The target was the T6SS transcription factor RovC-like DNA binding domain-containing protein, from bacteria.

Target sequence: MSLSGAPSKDTSLVSPSNSLPIKDVAPSEPHVTEYDREHITIYLRLLDAAEDKASWEEAAQIVLGIDPAREPERARRAHETHLARARWLSAKGYRDLLREG

Starting minibinder, 92 residues: MSPFERAVAELREKLARLYSYIDNNRFDDARRIGYDLVADIESVIKRFGLPDELKESADNIHEGLKIIPAEDKPLFIEFFMATRHLIKEIAA

The two are predicted to dock like this:
């Protein structure tokens, strides 16, 4: 998956807007929250973008729908915290939710 | 290609099939292949003498898979994410 805006193949997979409200800062609770469940696809897309070596600016724009040129601090903070949350979910958060559920 | 690299490649192929089932809302198939994938992971860990920490991780994702409700796509995606992470740890 490419987020660089390379021709053709990105137009069919990229949502032009994010219909789910995104907080400026992702959760930091030690357990999976309802917000996390509602945004699980966002987390997966952020992980994919990181694997594809997309910049934080590209990921914030394409995945989070926050324009880094207009709102650079908000975009950077949202991207940083949501990507960190996605990595936590991959490494440990799954275990806590399902074991306690 | 070494036997280890071939084993990891086979895990990755099955992981891709798991994602395809989840993405297409074929949750019964996703659960079935998920069990197969966990078993393959455990076999690779044992066969190549990998650290017990990885075995513990495999046990945790196995227990998680058992309790995912039948059509809870977010939890199937979490299972995919955790399993992909474990495979990356194995391959590292």
């Amino acid at each position: 998956m490419s987020l660089s805006g390379a021709p053709s193949k990105d137009t069919s997979l990229v949502s032009p807007s994010n219909s789910l409200p995104i907080k400026d800062v992702a959760p930091s609770e030690p357990h999976v929250t309802e917000y996390d469940r509602e945004h699980i696809t966002i987390y997966l897309r952020l992980l994919d973008a990181a694997e594809d070596k997309a910049s934080w600016e590209e990921a914030a724009q394409i995945v989070l729908g926050i324009d880094p040129a207009r709102e650079p601090e908000r975009a950077r903070r949202a991207h940083e915290t949501h990507l960190a949350r996605a990595r936590w979910l991959s490494a440990k958060g799954y275990r806590d939710l399902l074991r306690e559920g | 290609m070494s036997p280890f690299e071939r084993a990891v490649a086979e895990l990755r192929e099955k992981l891709a099939r798991l994602y395809s089932y989840i993405d297409n809302n074929r949750f019964d198939d996703a659960r079935r292949i998920g069990y197969d994938l966990v078993a393959d992971i455990e076999s690779v860990i044992k066969r190549f003498g990998l650290p017990d920490e990885l075995k513990e991780s495999a046990d945790n994702i196995h227990e998680g898979l058992k309790i995912i409700p039948a059509e809870d796509k977010p939890l199937f995606i979490e299972f995919f994410m955790a399993t992909r992470h474990l495979i990356k740890e194995i391959a590292a």

All structures and binding changes described here were computed predictions, not laboratory measurements.

We began with the binder mutations A82I and K88N, both on helix 4, and for this pair predicted binding improved. A82 had touched only the target's Y94, whereas the larger isoleucine reached S90 and G93 as well. K88N gave up a salt bridge to target E51. Elsewhere, binder L65 lost a backbone hydrogen bond to Y94, and binder E78 traded Y94 for target K92 and L97. Fuller packing at position 82 plausibly outweighed the losses, though neither mutation was tried alone. Both were carried forward in the incumbent, the best design so far.

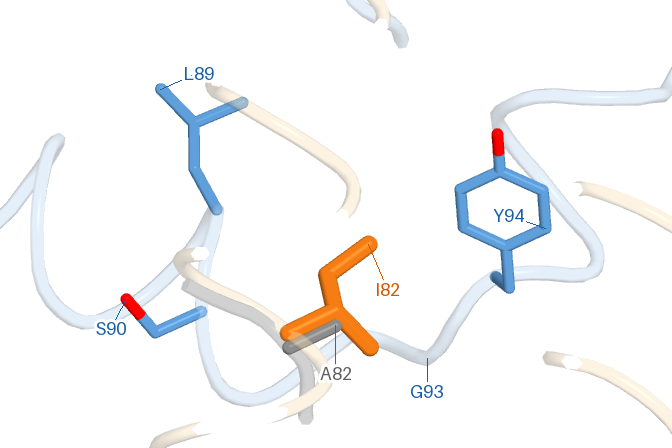
A82I is shown beside target L89, S90, G93 and Y94, with the old side chain gray, the new one orange and the target's residues blue. Throughout, dashed lines are the polar contacts of just the one model drawn; the description keeps to bonds found in a majority of the models.

With F80W and R84K, also on helix 4, predicted affinity stood far below the incumbent's. F80 had rested against target L44, but the tryptophan found no lasting partner, and the binder sat in a different pose. Lysine preserved the salt bridge from position 84 to target D48, so that charge pair was evidently not enough to hold the original arrangement.

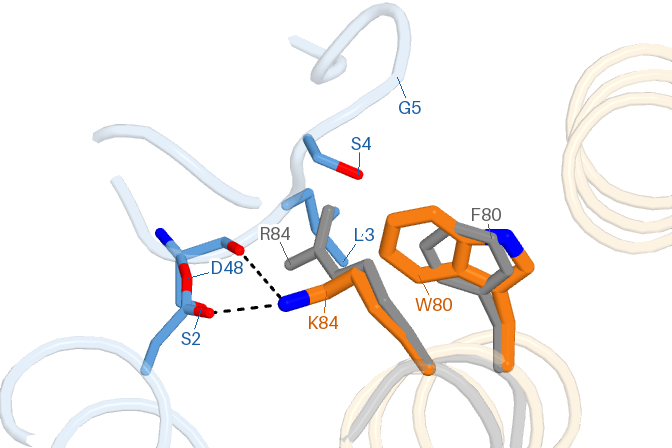
R84K and F80W appear with target S2, L3, S4, G5 and D48, the old binder laid onto the new pose.

Given H85K alone, the binder was expected to bind far worse. The histidine had lain against target S90 and A91, and with lysine the binder could no longer be placed reliably. A long, charged chain may be a poor substitute for a compact ring against two such small residues.

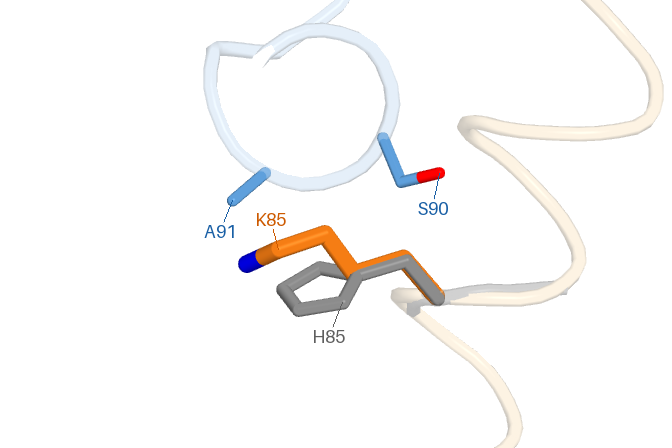
H85K is laid onto the earlier pose, beside target S90 and A91.

The modelled interface for Y19I with R84V was about as good as the incumbent's. The pose, however, was different. Binder position 19, on helix 1, went from target L44 to Y94, while position 84 exchanged its salt bridge with D48 for a faint brush against target L97 and L98. The tie therefore said little about whether the original contacts were dispensable, and the incumbent stayed.

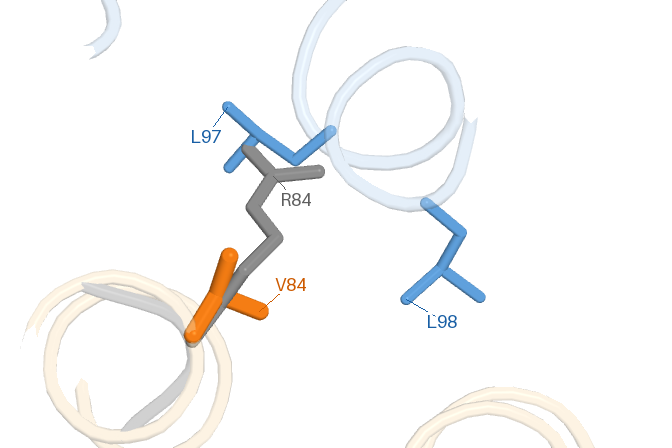
R84V appears near target L97 and L98, the old binder laid onto the new pose.

Next came E63Y, on helix 3, and the computed verdict was a greatly impaired binder. E63 had only grazed target L98, yet the tyrosine variant had no trustworthy pose. So slight a contact did not explain so large a loss.

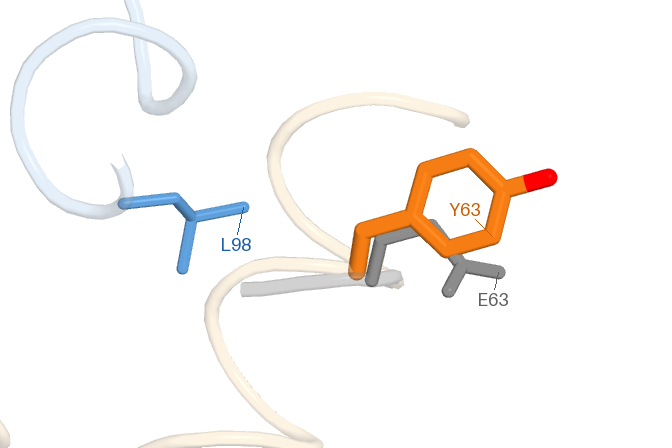
E63Y is laid onto the earlier pose, next to target L98.

The variant carrying Y35D, on helix 2, and E71K, in a loop, lost a great deal of predicted affinity. Neither original residue had been in steady contact with the target, and the variant could not be positioned with confidence. The contacts offered no explanation, although an effect on the binder's own fold was possible.

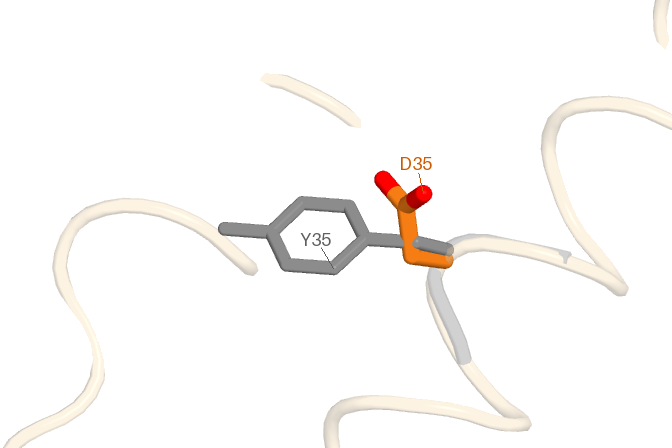
Y35D is laid onto the earlier pose, with no target residue close enough to be drawn.

As for G64F, on helix 3, predicted binding improved. Glycine, lacking a side chain, had scarcely reached target Y94 and L98, while phenylalanine settled against both and against L97. Around it, binder N60 gained L98, binder I67 moved from L98 to L97, and binder E78 returned to Y94 from K92 and L97. The ring probably filled an empty space over this hydrophobic patch. G64F joined the incumbent.

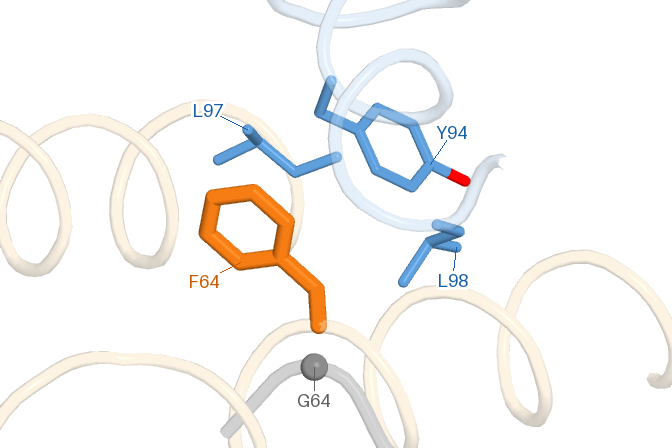
G64F is shown with target Y94, L97 and L98.

After I67A and H85N, computed affinity was sharply diminished relative to the new incumbent. I67 had leaned on target L97, and H85 on target S90 and A91, but the variant had no dependable placement. Both side chains became smaller, which may have removed packing from two helices at once, and their effects could not be separated.

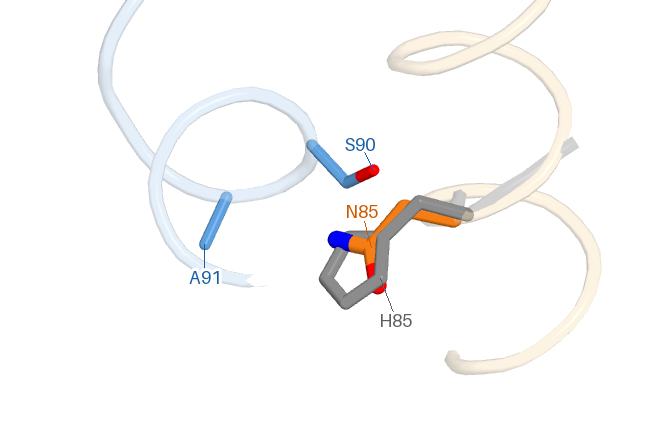
H85N is shown with target S90 and A91.

When the binder was given N60L and H85D, it was predicted to bind far worse. N60 had contacted target Y94 and L98, and no reliable pose remained to show what leucine did there. Aspartate put a negative charge where the histidine ring had met S90 and A91. That fitted the earlier losses at position 85, although N60L may have contributed.

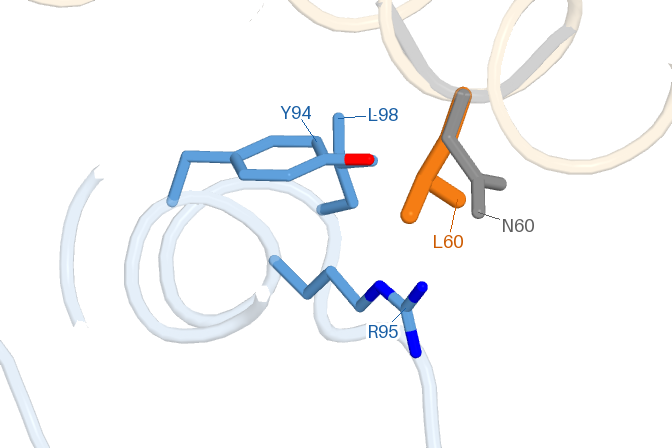
N60L is laid onto the earlier pose, near target Y94, R95 and L98.

For H85L by itself, the modelled interface was far poorer than the incumbent's. Again the packing on target S90 and A91 gave way to an uncertain placement. Positive, neutral polar, negative and hydrophobic replacements had now all accompanied large losses, two of them as single mutations. I would infer that histidine's particular combination of flat shape and polarity suited this spot.

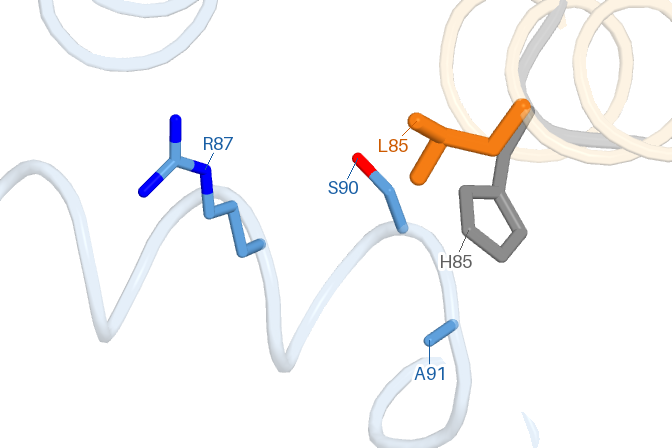
H85L is laid onto the earlier pose, beside target R87, S90 and A91.

The next step paired E78D with F80N on helix 4, and the predicted verdict was a much weaker binder. E78 had lain against target Y94 and F80 against target L44, and the variant found no convincing pose. Aspartate shortened one side chain, while asparagine replaced a hydrophobic ring with a small polar group. Both steps that changed F80 thus went badly, but each carried a second mutation.

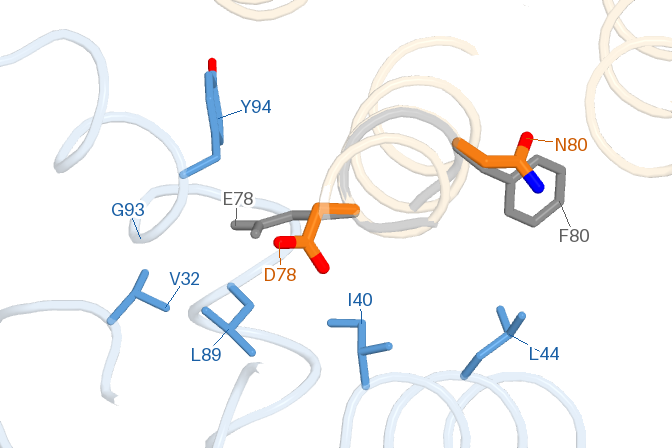
E78D and F80N are laid onto the earlier pose, among target V32, I40, L44, L89, G93 and Y94.

The D72F variant lost predicted affinity. From its loop, binder D72 had formed a salt bridge with target R37, whereas phenylalanine made no stable contact. The likely cost was a charge pair removed with nothing gained in return, a reminder that a hydrophobic ring needs a surface to cover.

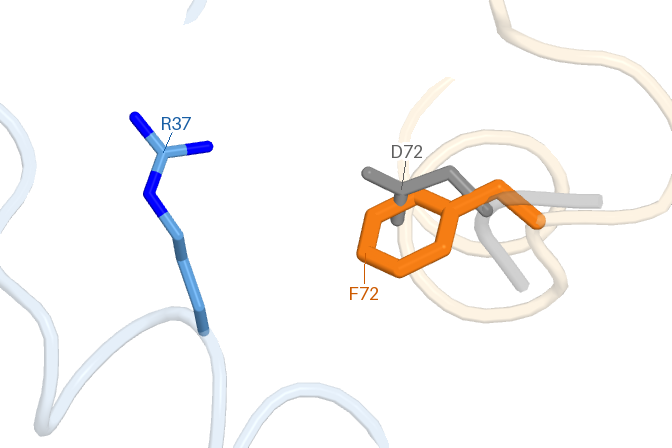
D72F is shown with target R37.

In the case of E63R with F64Y, predicted binding suffered badly. Arginine made fuller contact with target L98 than glutamate had, but the tyrosine lost L98 while keeping Y94 and L97. Binder I61 and E78 also came away from Y94, and binder M81 from target L47. The added hydroxyl may have fitted the hydrophobic patch poorly, though position 63 had already proved sensitive on its own.

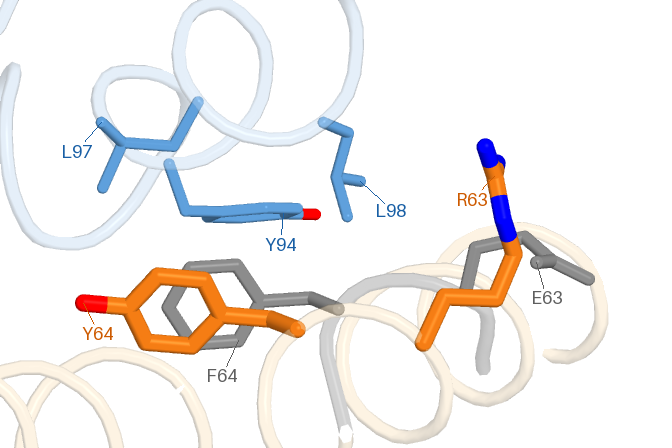
F64Y and E63R are shown with target Y94, L97 and L98.

With I61F and I67L, both on helix 3, expected affinity fell far short of the incumbent's. The isoleucines had touched target Y94 and L97 respectively, and their replacement left the binder's position unresolved. Since both new residues were still hydrophobic, size or shape was the likelier problem, perhaps crowding by the ring at position 61.

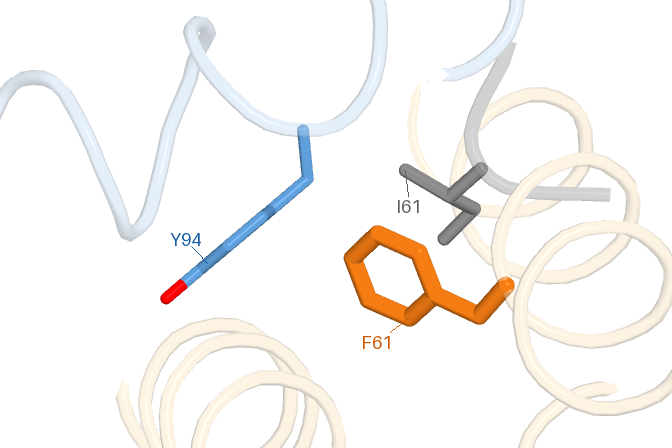
I61F is shown with target Y94.

Given I61V and E78L, the binder was expected to bind better. The shorter valine kept only a glancing contact with target Y94. Leucine at position 78, however, held on to Y94 and added target I40 and L89, while binder I67 regained target L98. Those nonpolar surroundings probably suited leucine better than a charged glutamate, although no variant isolated that mutation. Both entered the incumbent.

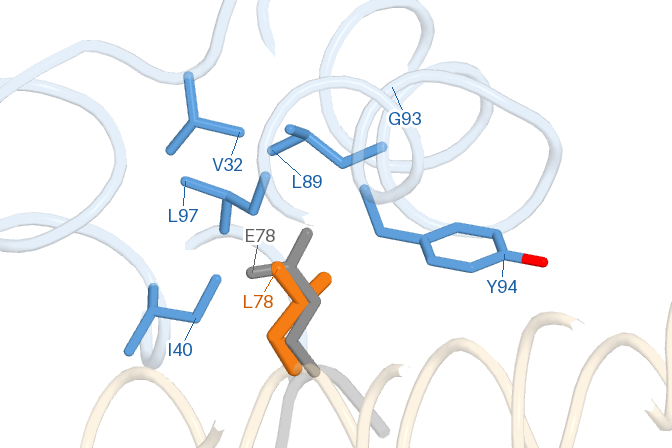
E78L is shown among target V32, I40, L89, G93, Y94 and L97.

The computed interface for L78M with I82W was far worse than that incumbent's. Methionine kept target I40 but left L89 and Y94 for V32 and R37. Tryptophan retained the isoleucine's contacts with target S90 and Y94, adding G93, L97 and a hydrogen bond to the backbone of L89. Meanwhile binder I67 lost L97, and binder M81 lost target L47. The bulky ring may have won its local contacts at the expense of the wider fit.

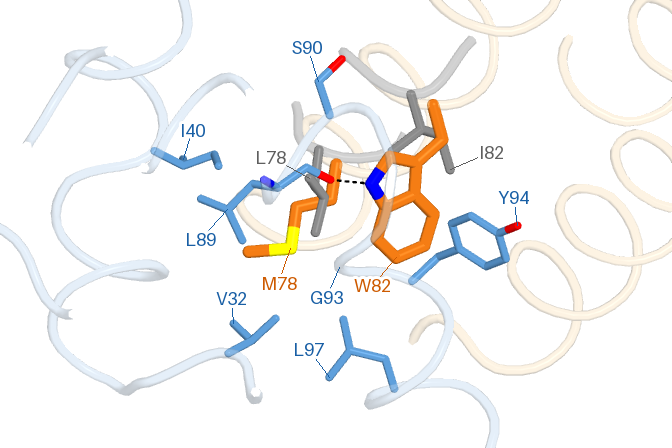
L78M and I82W are shown among target V32, I40, L89, S90, G93, Y94 and L97.

Then came P74V with M81Q on helix 4, and the predicted verdict was an impaired binder. P74 had rested on target R37, whereas valine only skimmed I40, T41 and L44. M81 had spanned target I40, L44 and L47, of which glutamine kept just L47. The pose shifted, bringing binder S57 and N60 to target R95 and binder L78 to L44, but breaking the D72 salt bridge and the contacts of binder Y19 with L44 and I67 with L97. A polar amide plausibly suited that hydrophobic surface less well, though losing the proline may also have mattered.

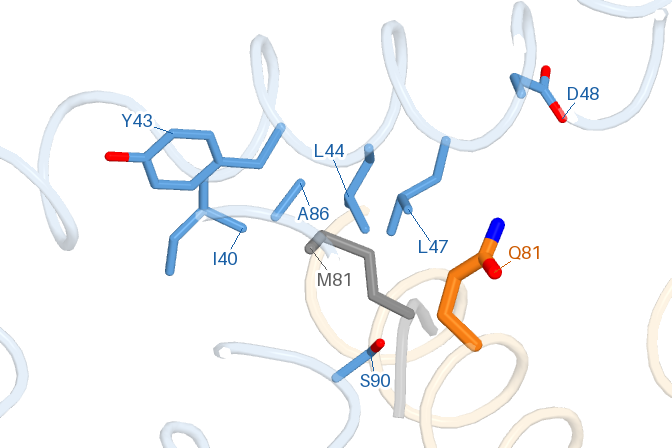
M81Q is shown among target I40, Y43, L44, L47, D48, A86 and S90.

The best design of the series carried I61V, G64F, E78L, A82I and K88N, and it was predicted to bind far better than the start, with a confidently modelled interface.

Final sequence: MSPFERAVAELREKLARLYSYIDNNRFDDARRIGYDLVADIESVIKRFGLPDELKESADNVHEFLKIIPAEDKPLFILFFMITRHLINEIAA

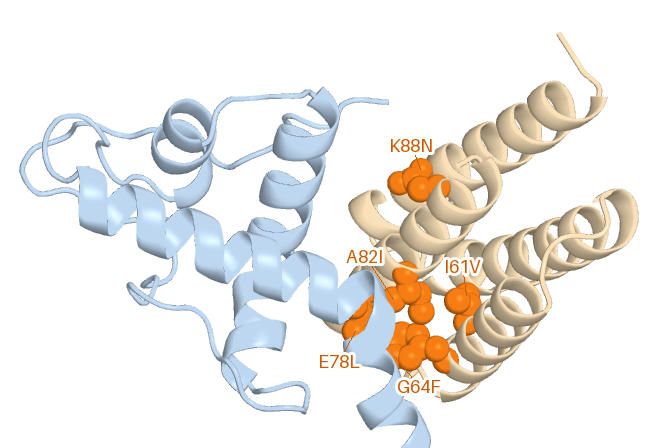
The whole final complex is shown with the target pale blue, the binder pale orange and the side chains that differ from the start as orange spheres.

So what did this target want? The predictions favored well-fitted hydrophobic side chains on two binder helices. On helix 3, that meant phenylalanine at 64 over target Y94, L97 and L98, flanked by binder N60, E63 and I67. On helix 4, it meant medium-sized aliphatic residues: leucine at 78, bridging target I40, L89 and Y94, and isoleucine at 82, against target S90 and Y94. Binder I77, F80 and M81, with Y19 from helix 1, together covered the target's I40, L44 and L47.

Around that core, the predictions favored histidine at 85 against target S90 and A91, and aspartate at 72 opposite target R37. The best design also kept the salt bridge from binder R84 to target D48, while doing without the one from position 88. The clearest things to avoid were replacing H85, trading away the charge at 72 and putting tyrosine at 63. On the less certain evidence of paired mutations, the predictions also disfavored bulkier aromatics at 61, 64, 80 and 82, and polar amides at 80 and 81.